The target was ferrous iron transport protein A from Archaea, with this sequence: MARIYGSQGALKMTVMSLDVVPEGSEARIVRIGGGRHVIMRLLAMGVTPGSLVRIISNKMHGPVVIEVRSVTIGIGRGIARKILVEVIR

The starting binder was a nanobody, numbered sequentially along its chain: EVQLVESGGGLVQAGGSLRLSCVASGITISDDLMAWYRQPPGNERDWVATIFDSFTSYADSVKGRFTVSRDNAKNTLYLQMNSLEPEDTATYYCWDNFDLIWGQGTLVTVSS

Structure prediction before any mutation:
């Protein structure tokens, strides 16, 4: 995926789509995409650029399950491919 | 080519107010997902606020004090900052979600 740099010389984090993030990872939302209705639903659930999420389950089939502010959300793989994250740990 | 240019930063005393602007070119911001971030000196860039259509959302640390808005005729995003605190000192950036573009930033310094 595309690399996104923060401040000068500070890139040490790789941006990847949510659908390929390993279980147990902690990540920050960089970009959300999709149709308007999908984006509004994600925003309403707290999935916004800047949000911190933990990947609870990602079996490479079925939904990607994330935790946002202590709420567990299942995200379909098609939608997850359109969400870019910066993996923190 | 998409460009975002922030302005309106400066030195302000605690308790004061300041309005930041982000002028966009190469896109129409009316239905874009836009956000404000800030980078305090020596720290990582932190999310501040998001606006998309009628939806707005704020980081807990600024909720009730900051308001994000836009003027579609001027293709400009705003951040109204009230009741400023020294902890709000940072370089403020606007962000365009769909094009993955940052502005160059505008420095806000809040003194005691």
């Amino acid at each position: 995926m595309a690399r996104i740099y923060g401040s000068q010389g500070a890139l040490k984090m790789t941006v990847m789509s949510l659908d390929v993030v390993p279980e147990g990872s902690e990540a920050r939302i960089v970009r959300i995409g999709g149709g308007r209705h999908v984006i509004m639903r994600l925003l309403a659930m707290g999935v916004t650029p800047g949000s911190l999420v933990r990947i609870i389950s990602n079996k490479m089939h079925g939904p990607v399950v994330i935790e946002v502010r202590s709420v567990t959300i299942g995200i379909g793989r098609g939608i997850a491919r359109k969400i870019l994250v910066e993996v923190i740990r | 080519e998409v460009q975002l240019v922030e302005s309106g930063g400066g030195l302000v005393q605690a308790g004061g107010s300041l309005r930041l602007s982000c002028v966009a070119s190469g896109i129409t911001i009316s239905d874009d997902l836009m956000a404000w971030y800030r980078q305090p000196p020596g720290n990582e860039r932190d999310w501040v606020a998001t606006i998309f259509d009628s939806f707005t959302s704020y980081a807990d640390s600024v909720k009730g004090r900051f308001t994000v808005s836009r003027d579609n005729a001027k293709n400009t995003l705003y951040l109204q900052m009230n009741s400023l605190e020294p902890e709000d000192t940072a370089t403020y950036y606007c962000w365009d979600n769909f094009d993955l573009i940052w502005g160059q930033g505008t420095l806000v310094t809040v003194s005691s």

All structures were modelled, and their effects on binding were predicted rather than measured.

## Candidate 1

Four binder swaps came together: Thr50 to Leu, Phe52 to Trp, Phe55 to His and Leu100 to His. In the starting design, the first reference, Thr50 grazed target Thr48 and Pro49, both phenylalanines lay against the target helix bearing Met40 and Leu43, and Leu100 rested on target Arg31.

The substitutions greatly reduced predicted affinity. No reliable binding arrangement emerged, and the loss could not be assigned to any one swap.

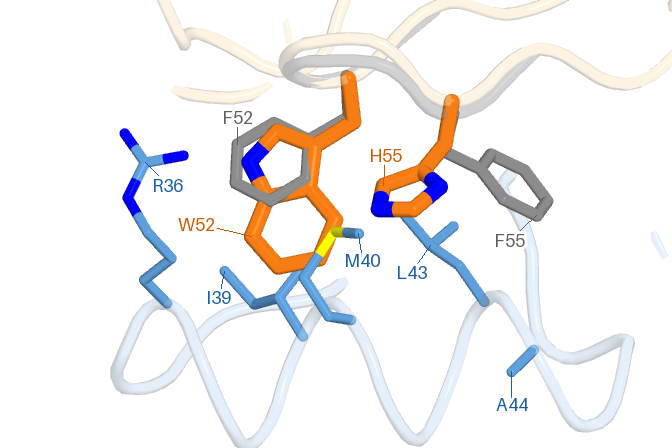
Phe52 to Trp and Phe55 to His are overlaid on the reference pose near target Arg36, Met40 and Leu43, with old side chains gray, new ones orange and target residues blue. Here and below, any dashes link polar atoms that lie close in one sampled model; a bond that most other predictions lack is treated as absent in the text.

## Candidate 2

Binder Asn97, in the CDR3 loop, was changed to Ser. It had lain against target Arg31, hydrogen-bonding to that residue through its own backbone and also to the backbone of target Ile32.

Put simply, the swap was predicted to make the binder stick far less tightly. The variant could not be placed with confidence. Serine may have been too short to preserve the bonding to this target strand.

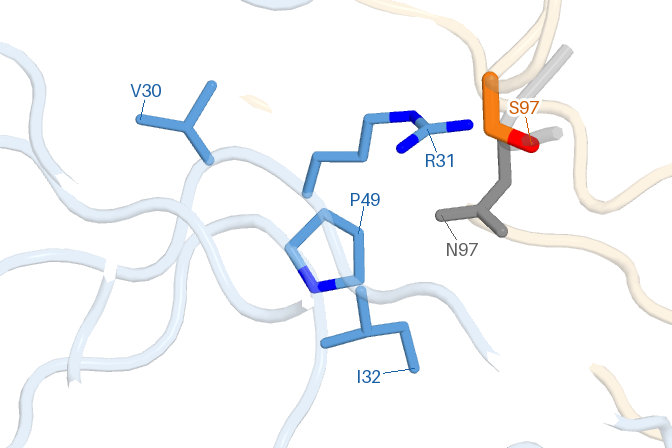
Asn97 to Ser is shown beside target Arg31 and Ile32.

## Candidate 3

The swap Phe98 to Tyr added a hydroxyl to a binder ring that touched target Ile39, while its backbone bonded to target Arg31.

The modelled interaction lost strength against the reference. The backbone hydrogen bond survived, but the Ile39 contact disappeared, suggesting that a polar ring tip fitted poorly beside this aliphatic side chain.

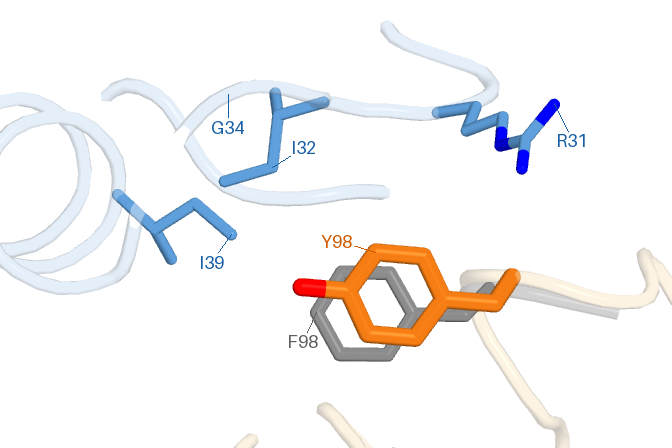
Phe98 to Tyr is shown with target Arg31 and Ile39.

## Candidate 4

Here Phe55 to Glu was examined, at a CDR2 position that covered target Met40 and Leu43.

Predicted binding was sharply diminished, and the complex had no dependable geometry. A likely reason was the cost of pressing a carboxylate against a nonpolar helix face.

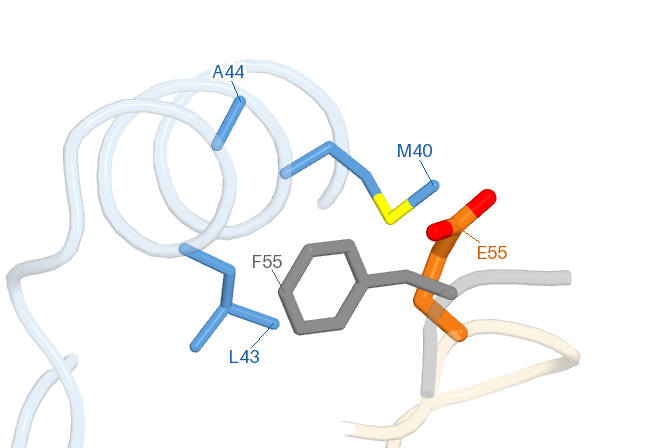
Phe55 to Glu appears beside target Met40, Leu43 and Ala44.

## Candidate 5

Binder Asp53, which formed a salt bridge with target Arg36, was changed to Gly.

The substitution was roughly neutral for predicted affinity, and the reference stayed. Glycine only brushed Arg36, so the bridge had apparently contributed little, as often happens when water competes for both charges.

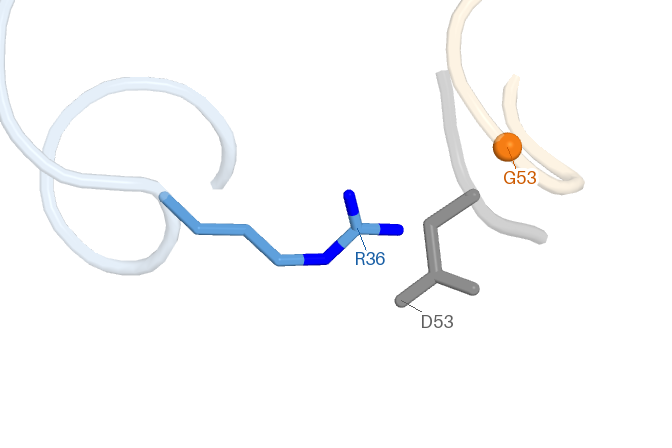
Asp53 to Gly is shown with target Arg36.

## Candidate 6

This candidate combined Asp53 to Glu, Thr56 to Ile, Ser57 to Gly and Leu100 to Phe. Asp53 had paired with target Arg36 and Leu100 had touched target Arg31; the other two had no lasting target contacts.

The binder was expected to stick much as before, and the swaps were not kept. Glu53 preserved the salt bridge, Phe100 met target Ile4, Val30 and Arg31, and in a shifted pose binder Trp102 reached target Leu11. The extra contacts brought no evident net benefit.

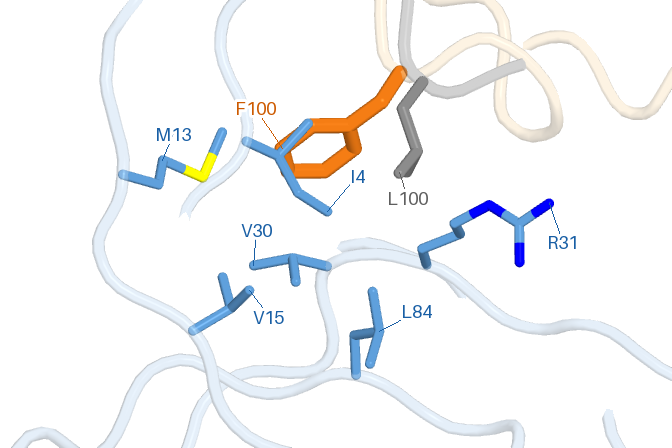
Leu100 to Phe is shown among target Ile4, Val30 and Arg31.

## Candidate 7

Phe52 to Trp enlarged a binder ring seated on target Arg36, Ile39, Met40 and Leu43.

The variant's computed interaction was weaker than the reference's. Tryptophan kept those partners, but the binder moved, gaining contacts with target Gln8, Met13 and Pro49 while losing the hydrogen bond from its Phe98 backbone to target Arg31. The bulkier ring may have pushed CDR3 out of alignment.

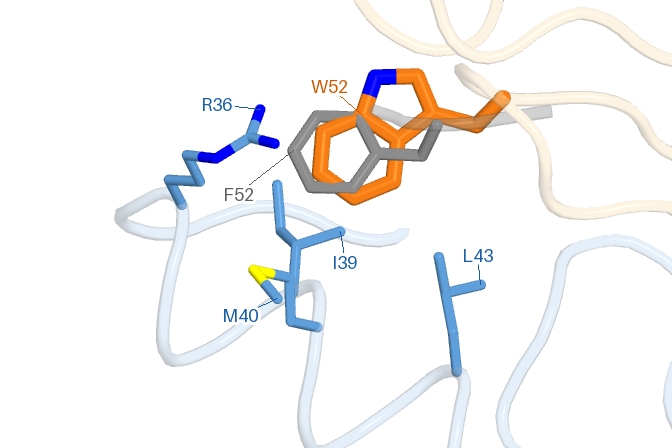
Phe52 to Trp faces target Arg36, Ile39, Met40 and Leu43.

## Candidate 8

Leu33 to Ile was examined in CDR1, where leucine touched target Ile32, Leu43 and Pro49.

Modelled binding was essentially unaffected, and leucine stayed. Isoleucine kept Pro49 but exchanged the other partners for target Ile39, while binder Trp95 also reached Pro49. The gains and losses seemed to balance.

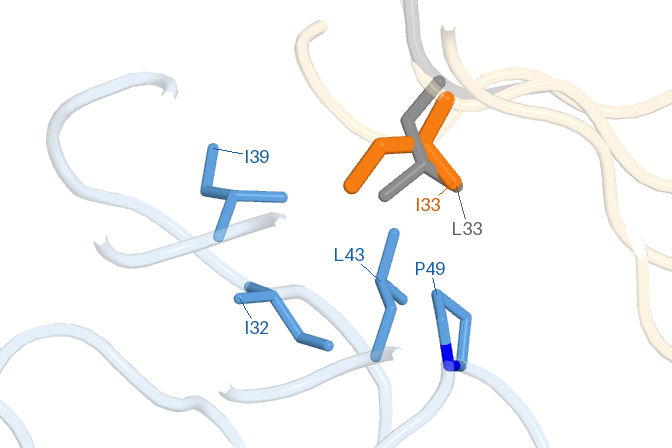
Leu33 to Ile is shown with target Ile32, Ile39, Leu43 and Pro49.

## Candidate 9

The swaps were Asp31 to Asn, Asp53 to Glu, Phe98 to Ile and Leu100 to Trp. Both binder aspartates had formed salt bridges with target Arg36, Phe98 had contacted target Ile39 and Arg31, and Leu100 had also met Arg31.

The substitutions lowered predicted affinity steeply, leaving no trustworthy pose. Removing the Phe98 ring was one plausible cause, though it was not tested alone.

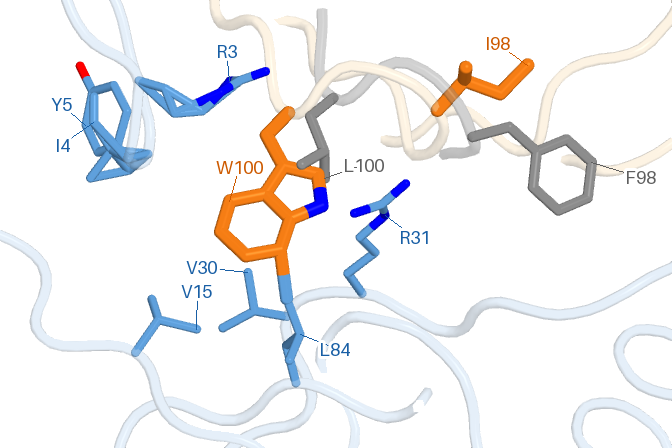
Leu100 to Trp and Phe98 to Ile appear near target Ile4, Val30 and Arg31.

## Candidate 10

Asp53 to Trp replaced a salt-bridge partner of target Arg36 with a large aromatic side chain.

In short, the binder was predicted to stick more tightly, and this candidate became the reference. Trp53 lay against target Arg36 and Met40. Elsewhere, binder Thr50 gained a hydrogen bond to target Thr48, and binder Leu33 lost touch with target Ile32. An indole can cover both arginine and methionine, which probably offered more than the dispensable charge pair.

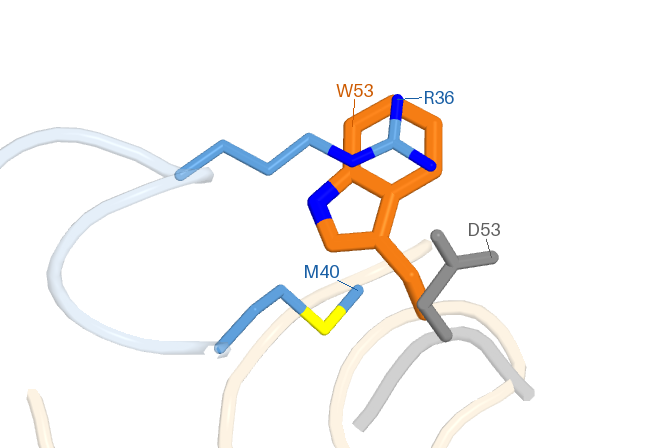
Asp53 to Trp is shown beside target Arg36 and Met40.

## Candidate 11

Leu33 to Gln, Phe55 to Tyr, Leu100 to Phe and Ile101 to Glu came together. Leu33 had touched target Leu43 and Pro49, Phe55 the target helix, and Leu100 target Arg31; Ile101 had no consistent partner.

The predicted interaction lost much of its strength against the reference, and its geometry was uncertain. Polar glutamine in a nonpolar patch was a possible cause, but the swaps could not be separated.

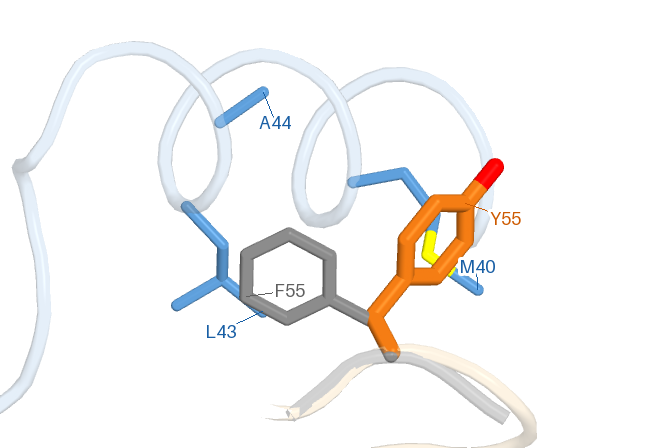
Phe55 to Tyr is overlaid on the reference pose beside target Met40, Leu43 and Ala44.

## Candidate 12

Here Phe55 to Tyr was examined alone. The binder's phenylalanine had covered target Met40, Leu43 and Ala44.

Computed binding was about the same, and the swap was not retained. Tyrosine kept these contacts and hydrogen-bonded to the Leu43 backbone. That bond may only have repaid the cost of taking water from the hydroxyl.

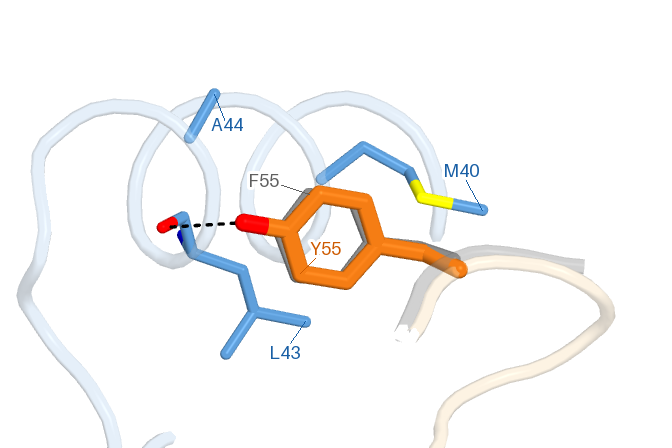
Phe55 to Tyr is shown against target Met40, Leu43 and Ala44.

## Candidate 13

This candidate carried Phe52 to Tyr, Phe55 to Val, Ser57 to Thr and Leu100 to Glu. Both phenylalanines had rested on the target helix and Leu100 on target Arg31, while Ser57 had no stable contact.

The substitutions enhanced predicted affinity, and all four entered the reference. Tyr52 kept its helix partners, Val55 held target Met40 and Leu43, and Thr57 reached target Thr48. Glu100 lay along Arg31 and added a salt bridge to it. Binder Thr50 gained target Leu43, while binder Trp95 lost target Val30. The charge pair and new packing may both have helped, but no swap could be credited individually.

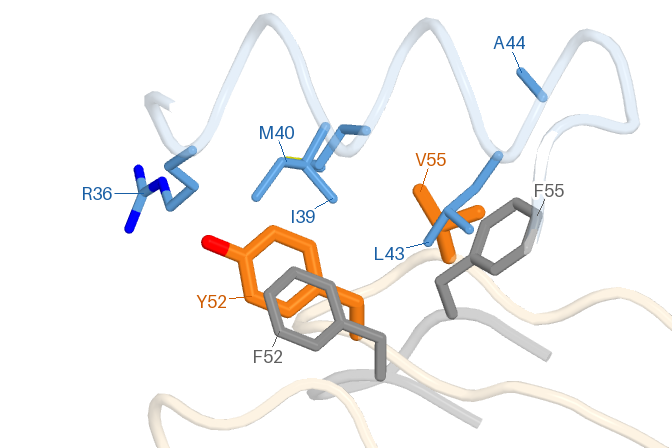
Phe52 to Tyr and Phe55 to Val face target Arg36, Ile39, Met40 and Leu43.

## Candidate 14

Binder Asp32, a CDR1 residue without a persistent target contact, was changed to Ser.

The swap made the modelled binder stick more tightly and was carried into the reference. Serine had no steady partner either, so the contacts did not explain the gain.

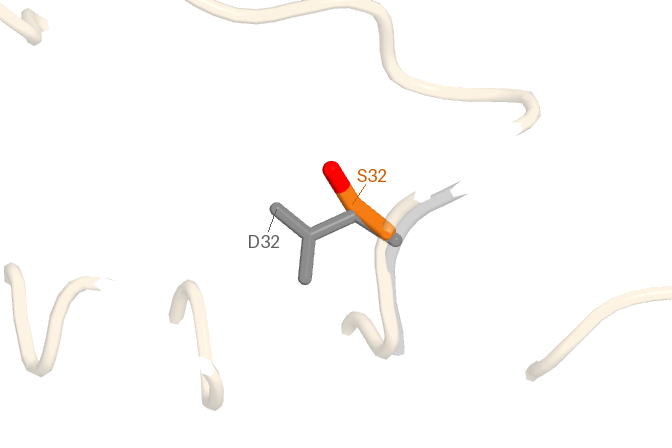
Asp32 to Ser is shown with no target residue near enough to draw.

## Candidate 15

Leu33 to Ile was tried on this reference, in which leucine touched target Leu43 and Pro49.

The predicted interaction fell far below the reference's strength. Isoleucine again met target Ile39 and Pro49 and left Leu43. Because the same swap had been neutral in candidate 8, its cost apparently depended on the intervening changes, perhaps through altered packing around Leu43.

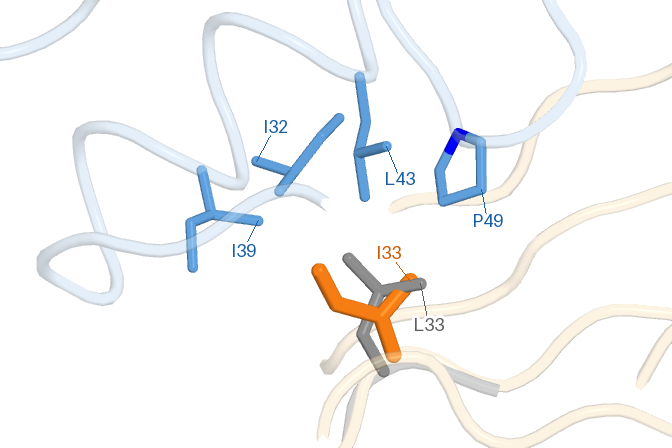
Leu33 to Ile appears among target Ile39, Leu43 and Pro49.

## Candidate 16

Leu33 to Ala, Thr50 to Ser, Asn97 to Tyr and Phe98 to Asn were examined together. Between them, the first two binder residues had engaged target Leu43, Thr48 and Pro49, and the latter two target Arg31, Ile32, Ile39 and Pro49.

Predicted binding was greatly diminished, with no credible placement on the target. Trimming three side chains while enlarging Asn97 probably disturbed both packing and hydrogen bonding.

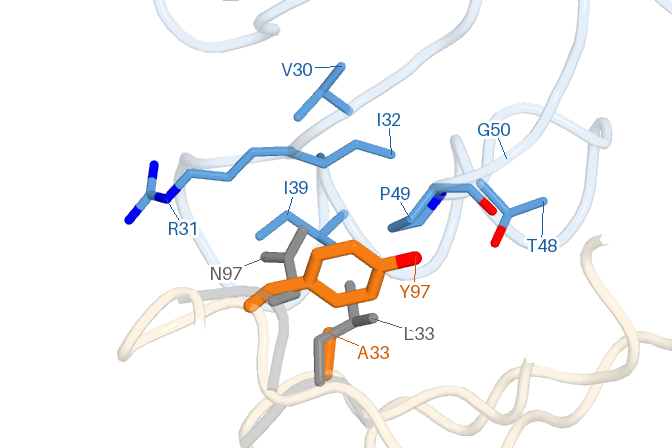
Asn97 to Tyr and Leu33 to Ala are overlaid on the reference pose near target Arg31, Ile32 and Pro49.

## Candidate 17

Thr56 to Ile altered a CDR2 residue that made no regular contact with the target.

The substitution was about neutral for computed affinity and was not kept. Isoleucine likewise found no partner, suggesting that added hydrophobic surface had nothing to cover there.

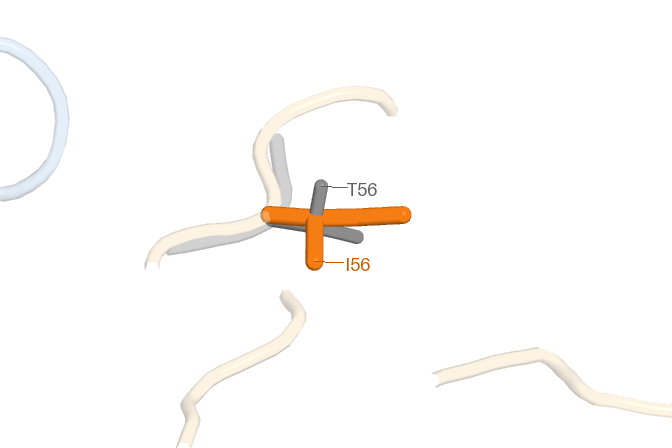
Thr56 to Ile is shown with no target residue in drawing range.

## Candidate 18

The swaps were Val55 to Phe, Tyr58 to Lys, Phe98 to Val and Glu100 to Asp. Val55 had touched target Met40 and Leu43, and the Tyr58 backbone had bonded to target Arg69. Phe98 had contacted target Ile39 and Arg31, and Glu100 had paired with Arg31.

Put simply, the binder was expected to stick far less tightly. The backbone bonds at positions 58 and 98 survived, but Val98 missed Ile39, Asp100 made no salt bridge, and binder positions 53 and 55 both lost Met40. The shorter CDR3 side chains probably lacked reach, although their share of the loss was not isolated.

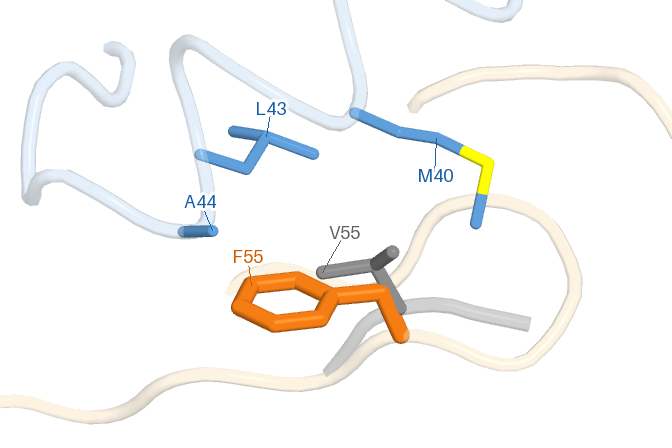
Val55 to Phe is shown beside target Met40, Leu43 and Ala44.

## What the predictions favored

Candidate 14 was the best overall, with predicted binding far stronger than at the start and a confidently modelled interface. It carried Asp32 to Ser, Phe52 to Tyr, Asp53 to Trp, Phe55 to Val, Ser57 to Thr and Leu100 to Glu.

Its sequence was: EVQLVESGGGLVQAGGSLRLSCVASGITISDSLMAWYRQPPGNERDWVATIYWSVTTYADSVKGRFTVSRDNAKNTLYLQMNSLEPEDTATYYCWDNFDEIWGQGTLVTVSS

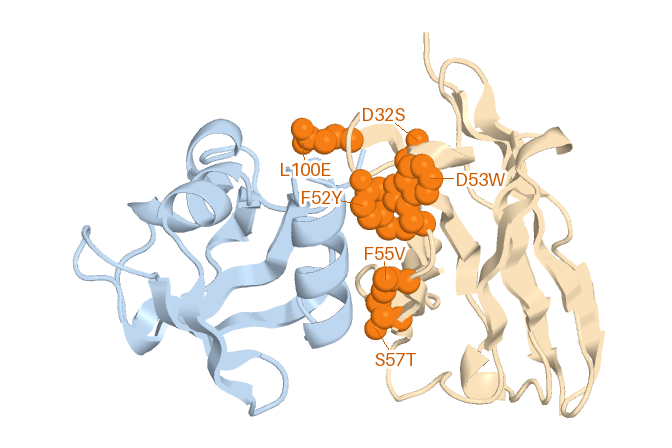
The whole complex shows the target in pale blue and the binder in pale orange, with side chains changed from the start as orange spheres.

On the target helix, the predictions favored covering Arg36, Ile39, Met40 and Leu43 with aromatic and aliphatic groups. That meant Phe or Tyr at binder position 52, Trp at 53, and an uncharged packing residue such as Val, Phe or Tyr at 55. Nearby, binder Leu33 spanned target Leu43 and Pro49, while binder Tyr37, Trp47, Thr50 and Thr57 held the target's Thr48 to Gly50 segment.

Along the target strand at Arg31 and Ile32, they favored binder Asn97 for hydrogen bonding and Phe98 for its additional reach to target Ile39. Binder Glu100 suited Arg31 in length and charge, though it arrived with other swaps. Ser was preferred to Asp at binder position 32 for no visible reason.

The predictions argued against Trp at binder position 52, Glu at 55, Ser at 97 and Tyr at 98, and against Ile at 33 once the surrounding interface had changed.